The binder covers a mostly helical patch on CutA, a bacterial divalent-cation tolerance protein. The patch mixes exposed leucines with polar and charged side chains, and it extends to the target's C-terminal tail.

Target sequence: MSVNVILCTVPKYEVARNIALALVENNIAACVNIVPSVTSVYRWEGKTETDQECQLLIKTTAEKVEQAYLLVKSQHPYDVPEWLVIPNVDGSPEYLRWIQNQTRQTKDGPRKLIK

Starting binder sequence: GERLEEFYEEFRELFRELDEDQRDFIVRLIVNALYDRADDDERERLQRIRRYVLEEGGLSDDEMRELAEIAAKYLSDDSLDFILSLMERGIEDQ

Co-folded model of the target and the binder:
Amino acid sequence: MSVNVILCTVPKYEVARNIALALVENNIAACVNIVPSVTSVYRWEGKTETDQECQLLIKTTAEKVEQAYLLVKSQHPYDVPEWLVIPNVDGSPEYLRWIQNQTRQTKDGPRKLIK
Amino acid sequence: GERLEEFYEEFRELFRELDEDQRDFIVRLIVNALYDRADDDERERLQRIRRYVLEEGGLSDDEMRELAEIAAKYLSDDSLDFILSLMERGIEDQ
Repeated sequence: MSVNVILCTVPKYEVARNIALALVENNIAACVNIVPSVTSVYRWEGKTETDQECQLLIKTTAEKVEQAYLLVKSQHPYDVPEWLVIPNVDGSPEYLRWIQNQTRQTKDGPRKLIK
Repeated sequence: GERLEEFYEEFRELFRELDEDQRDFIVRLIVNALYDRADDDERERLQRIRRYVLEEGGLSDDEMRELAEIAAKYLSDDSLDFILSLMERGIEDQ
């Protein structure tokens, strides 16, 4: 089970917090870091845009990436949100094992999302 | 294939037991995840399904089948199982 880190920006902290809670409570991510203020500079429809956003760092495993995307897309306000998957992340064996253990799905894990 | 038929049968049964808010959530979860990956024809179908559930509080058998077909085309078996588990939890919490 390779460890992956996912980069995803959201426009508001409250959205970021709700997404992070949903991911962790459903064992889809072991941990989500929320960086509350990043400046995004990019080209969109021929114009240079500058936005203030929150950056999520989602710590999970390769098997959970698609489920993470399902949850994020259900709550993300943008049509094309940032979604970048850094695969095969190395680290201390103890920390990697912790991520793997926290994302291991049980029969009770994913059933808590609705309501 | 065989996975599609298994998914569709269980999805249909569970979807009918959901309330209107839960149906809206499940349709939004699937449509939002697939819209970027879908082709133009599939996007039109997803948009029609999204509008229909908002207006009617449910889906016809044909619309449930169509949604299941697009989901099974793009999502892994584990993700399809995750969706079914969300629906099961929704029913238990009613």

The structures and binding effects described here are computed and still need experimental confirmation. Each variant is compared with the parent sequence, meaning the best design so far.

## Variant 1: position 33

Problem: A33, in the binder's second helix, rests against target L70. What happens with A to M at position 33?

Solution: The variant scores far below the parent sequence, and no reliable binding pose is predicted. Methionine suits a leucine neighbor chemically, but it is probably too long for the space between these helices.

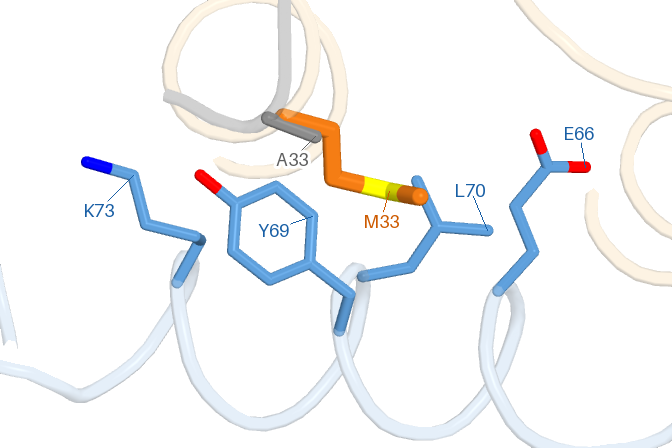
A to M at position 33, overlaid on the earlier pose near target E66, Y69, L70 and K73, with the old side chain gray, the new one orange and target residues blue. Only one of the repeated predictions is pictured each time, with dashes for its possible hydrogen bonds; only those that persist from model to model count as bonds in the text.

## Variant 2: position 93

Problem: D93, near the end of the binder's last helix, has no lasting contact with CutA. How does D to L at position 93 fare?

Solution: It scores about level with the parent sequence, which stays. The leucine finds no steady partner either. The pose shifts and adds contacts elsewhere, including a salt bridge from binder E10 to target R111, with no clear benefit.

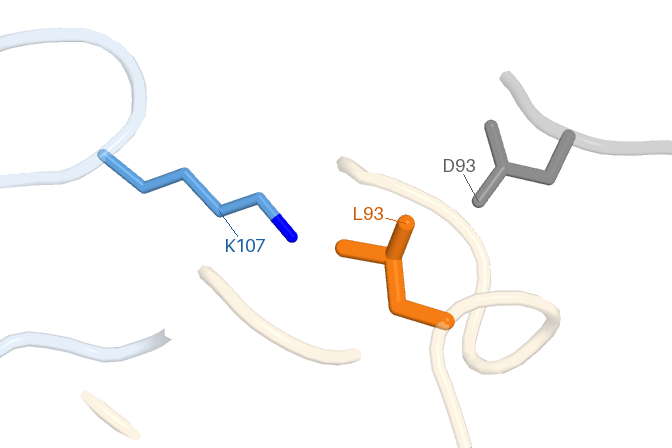
D to L at position 93 near target K107, with the old binder overlaid on the new pose.

## Variant 3: position 50

Problem: R50, in the binder's third helix, makes no steady target contact. What comes of R to K at position 50?

Solution: This variant scores above the parent sequence and replaces it, so K50 carries forward. Lysine keeps the positive charge and also stays off the target, leaving the gain unexplained by contacts.

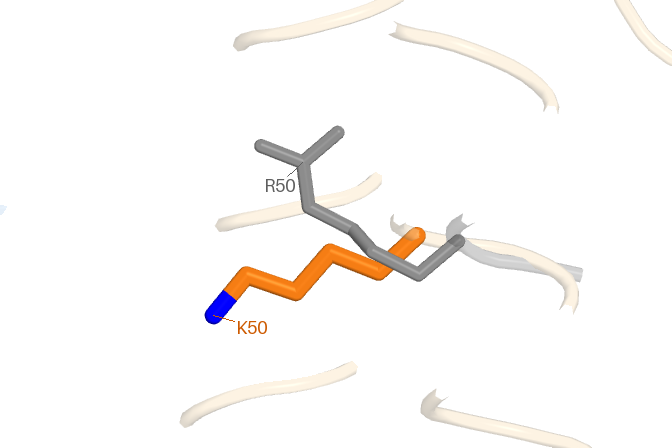
R to K at position 50, with no target residue close enough to draw.

## Variant 4: positions 2 and 81

Problem: Neither E2 in the binder's first helix nor D81 in its last holds on to CutA. What follows from E to R at position 2 with D to L at position 81?

Solution: The pair scores far below the parent sequence. Binder R2 grazes target I114 and K115, while L81 lies against target R111, K112 and L113. The pose moves, pulling binder Q22 off target I114 and binder F25 off both L113 and I114. That trade may be costly, but this variant cannot separate the two substitutions.

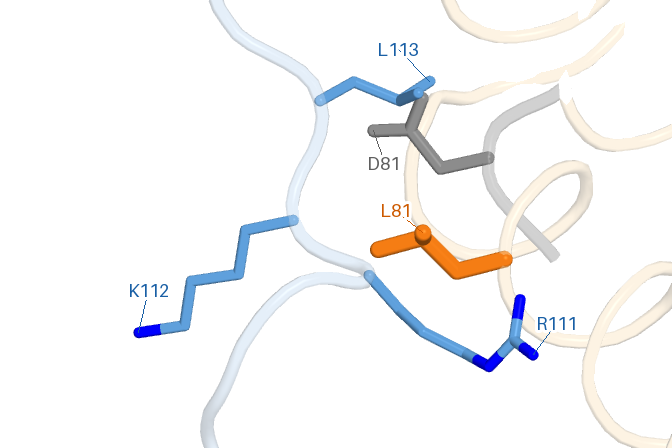
D to L at position 81, with target R111, K112 and L113.

## Variant 5: position 78

Problem: D78, in the binder's last helix, only brushes target Q67. What does D to N at position 78 do?

Solution: The variant falls far below the parent sequence and has no dependable pose. Asparagine has nearly the same shape, so the lost charge may matter, perhaps by stabilizing the start of the helix. The faint target contact explains little.

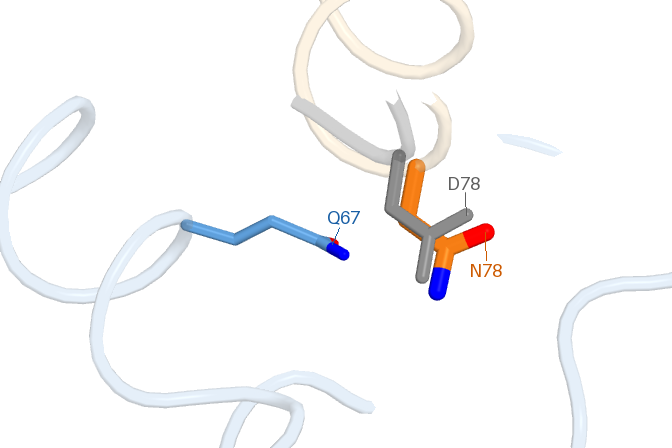
D to N at position 78, beside target Q67.

## Variant 6: positions 29 and 82

Problem: Binder L29, in the second helix, presses on target L70 and S74. Binder F82, in the last, nestles among target I28, Q67 and L71. How do L to R at position 29 and F to M at position 82 fare together?

Solution: They score far below the parent sequence, with no convincing pose. Arginine brings charge to a greasy contact, and methionine gives up a broad aromatic face. Either could be responsible.

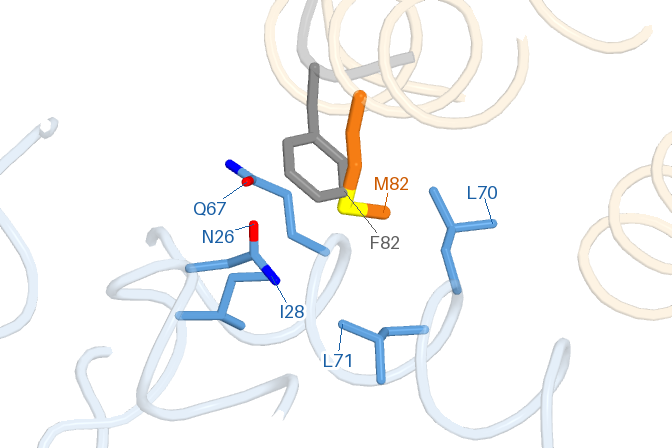
F to M at position 82, with target N26, I28, Q67, L70 and L71.

## Variant 7: position 2

Problem: Binder E2 has no steady partner on CutA. What does E to R at position 2 do alone?

Solution: The result is roughly even with the parent sequence, which is kept. R2 forms no lasting contact, which may be why the charge reversal is tolerated here. Elsewhere, binder F82 reaches target N26, while some contacts with target I114 and Y69 disappear.

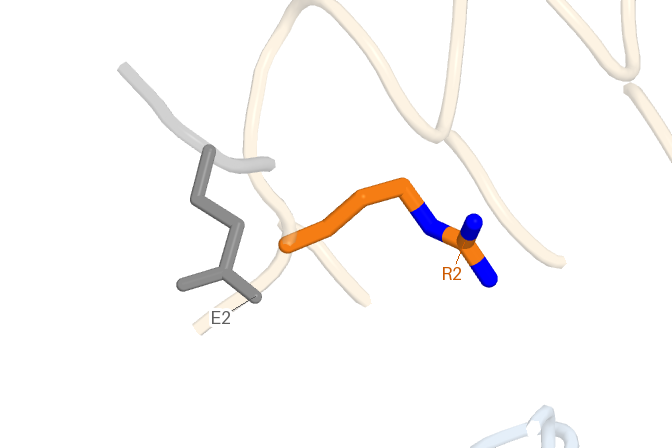
E to R at position 2, with the old binder overlaid on the new pose and no target residue close enough to draw.

## Variant 8: position 81

Problem: Binder D81 also lacks a steady target contact. What about D to L at position 81 alone?

Solution: It scores below the parent sequence. The leucine settles against target R111 and L113, and in the shifted pose binder E10 pairs with R111. Binder Q22 and F25 again lose their hold on the tail, so the new contacts apparently do not repay the loss in this sequence.

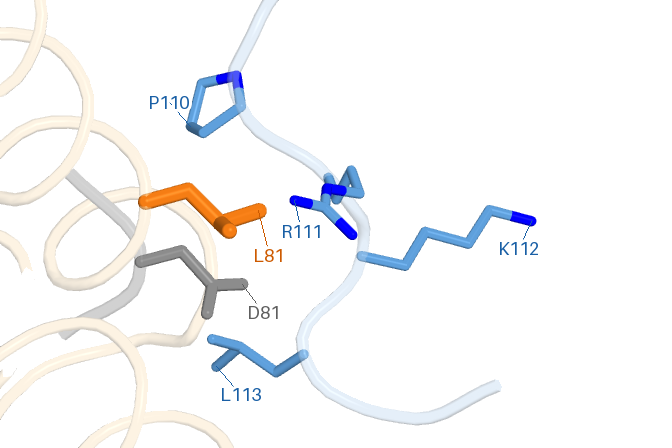
D to L at position 81, with target P110, R111, K112 and L113.

## Variant 9: positions 29 and 78

Problem: Binder L29 sits on target L70 and S74, and binder D78 skims target Q67. What happens with L to F at position 29 and D to Y at position 78?

Solution: Far below the parent sequence, this variant yields no trustworthy pose. Phenylalanine may crowd the target helix, and tyrosine removes the same charge that asparagine did. Their effects cannot be told apart.

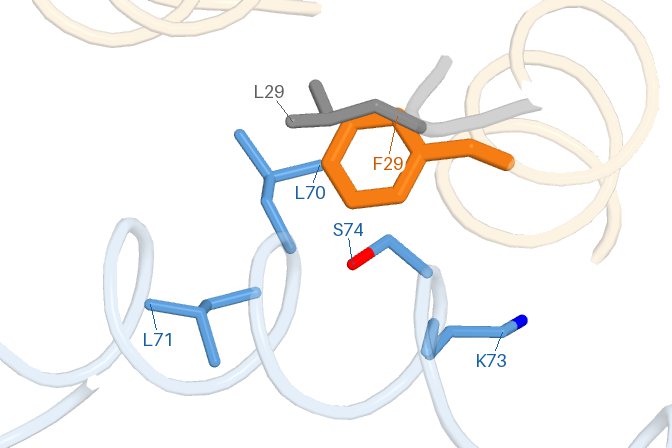
L to F at position 29, with target L70, L71, K73 and S74.

## Variant 10: position 75

Problem: L75, in the loop before the binder's last helix, leans on target E66 and L70. How does L to K at position 75 turn out?

Solution: It scores far below the parent sequence, and the predicted pose becomes uncertain. Lysine could in principle pair with E66, but a nonpolar cover for L70 seems to matter more.

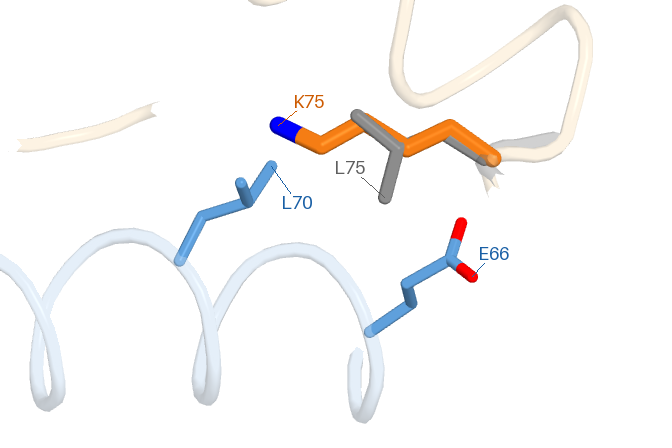
L to K at position 75, overlaid on the earlier pose near target E66 and L70.

## Variant 11: position 32

Problem: N32, in the binder's second helix, lies against target K73 and hydrogen bonds with it, including to its backbone. What results from N to H at position 32?

Solution: The variant lands far below the parent sequence, without a credible pose. Histidine can form hydrogen bonds too, but its larger ring probably cannot reproduce the amide's geometry.

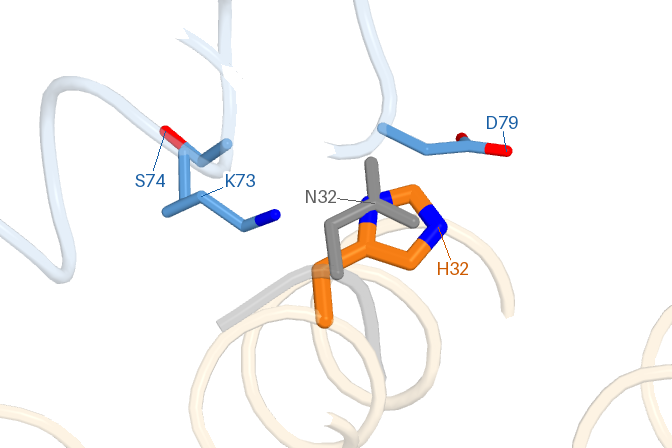
N to H at position 32, with target K73, S74 and D79.

## Variant 12: positions 45 and 81

Problem: Binder R45, in the third helix, and binder D81 both lack steady target contacts. What comes of R to V at position 45 with D to L at position 81?

Solution: Together they score above the parent sequence, and both carry forward. V45 stays off the target, while L81 meets target R111, K112 and L113. The pose shifts much as before: binder E10 gains target R111 and F82 gains target N26, as binder Q22 and F25 release the tail. Since L81 alone scored below the same parent, V45 appears to tip the balance, though contacts do not show how and it is never tested alone.

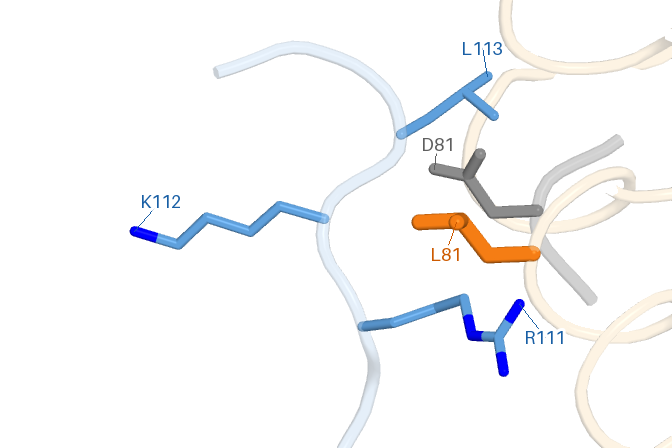
D to L at position 81, with target R111, K112 and L113.

## Variant 13: position 2

Problem: Binder E2 still has no steady target contact. How does E to R at position 2 fare in the new parent sequence?

Solution: This time it scores far below. R2 gains no lasting partner, so contacts offer no explanation. Both variants combining R2 with L81 do poorly, suggesting that this substitution's effect depends on the rest of the binder.

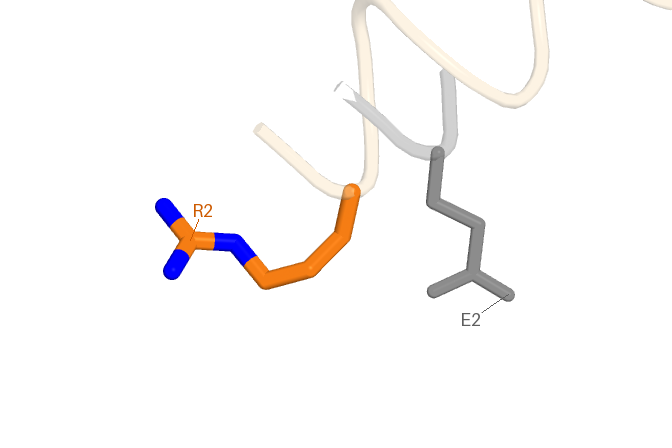
E to R at position 2, with no target residue close enough to draw.

## Variant 14: positions 7 and 76

Problem: F7, in the binder's first helix, grazes target L113. Binder S76, in a loop, hydrogen bonds to target E66 through both backbone and side chain. What follows from F to E at position 7 and S to R at position 76?

Solution: The combination scores far below the parent sequence. Binder E7 still skims L113. R76 keeps the backbone bond, but its side chain merely rests on E66, and binder D78 adds a backbone bond to target Q67. Losing the serine's bond may hurt, as may replacing a phenylalanine that could support the binder's fold.

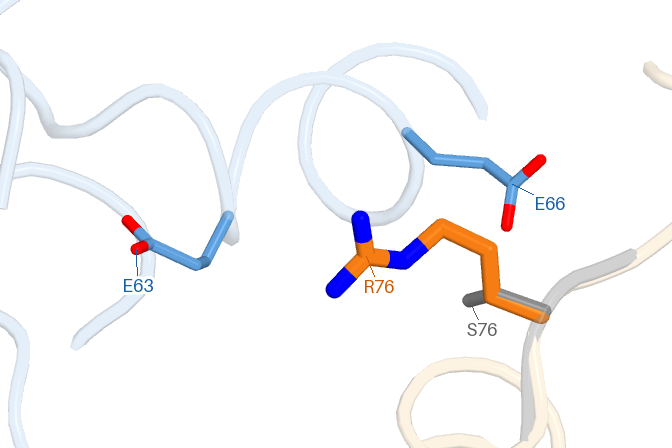
S to R at position 76, with target E63 and E66.

## Variant 15: position 33

Problem: Binder A33 now touches target Y69 as well as L70. What does A to R at position 33 do?

Solution: No reliable pose emerges, and the variant scores far below the parent sequence. Arginine and methionine differ in charge but are both long, which points to crowding.

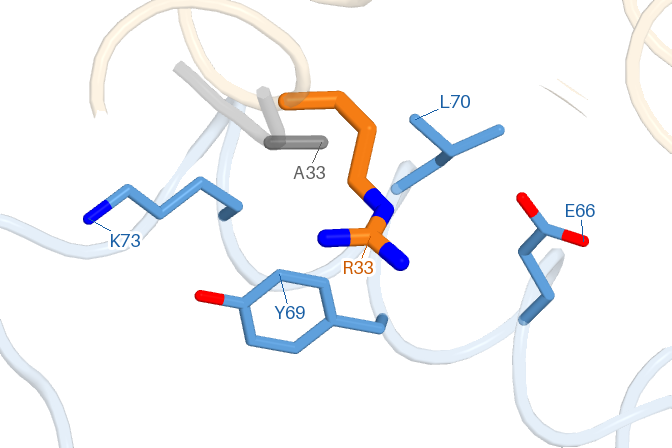
A to R at position 33, with target E66, Y69, L70 and K73.

## Variant 16: position 33

Problem: With binder A33 still against target Y69 and L70, what happens with A to G at position 33?

Solution: The variant scores above the parent sequence and takes its place. Glycine only lightly touches target Y69, L70 and K73, and binder I83 loses contact with L70. Glycine usually destabilizes helices, but here removing the methyl group may ease a tight fit, consistent with both longer side chains faring badly.

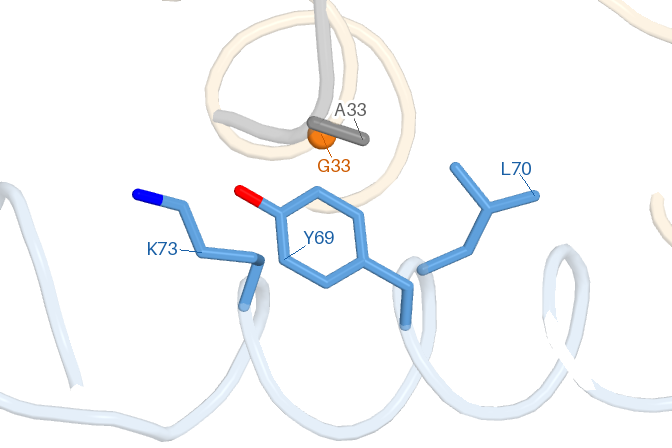
A to G at position 33, with target Y69, L70 and K73.

## What CutA wants from a binder

The best design is variant 16, which carries G33, V45, K50 and L81. It scores far above the starting sequence and has a confidently predicted interface.

Final binder sequence: GERLEEFYEEFRELFRELDEDQRDFIVRLIVNGLYDRADDDEREVLQRIKRYVLEEGGLSDDEMRELAEIAAKYLSDDSLLFILSLMERGIEDQ

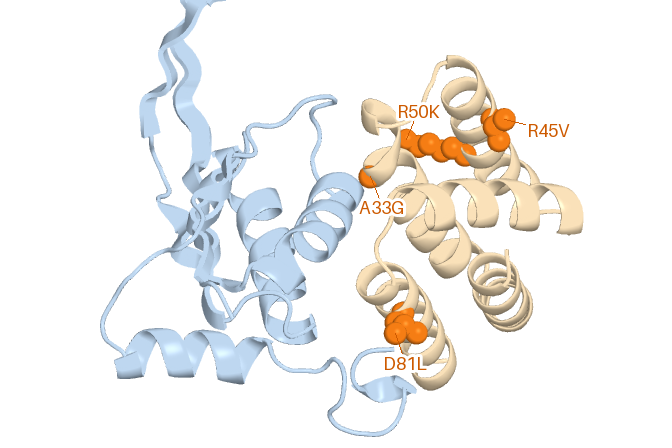
The final complex, with the target pale blue, the binder pale orange and side chains that differ from the start as orange spheres.

The predictions favor nonpolar side chains over the target's leucines: binder L29 and L75 on target L70, and the ring of binder F82 among target N26, I28, Q67 and L71. Binder position 33 does best with glycine.

Around that center, the modelled interface uses well-placed polar groups. Binder S76 and S79 hydrogen bond to target E66, and binder R37 forms a salt bridge with it. Binder N32 and R28 reach the backbone of target K73 and S74, respectively, while binder D36 bonds to target Y69 and binder E10 pairs with target R111.

The predictions also favor keeping the binder's D78 and K50, and taking L81 together with V45. They argue against long side chains at position 33, lysine at 75, histidine at 32, and arginine at 2 alongside L81.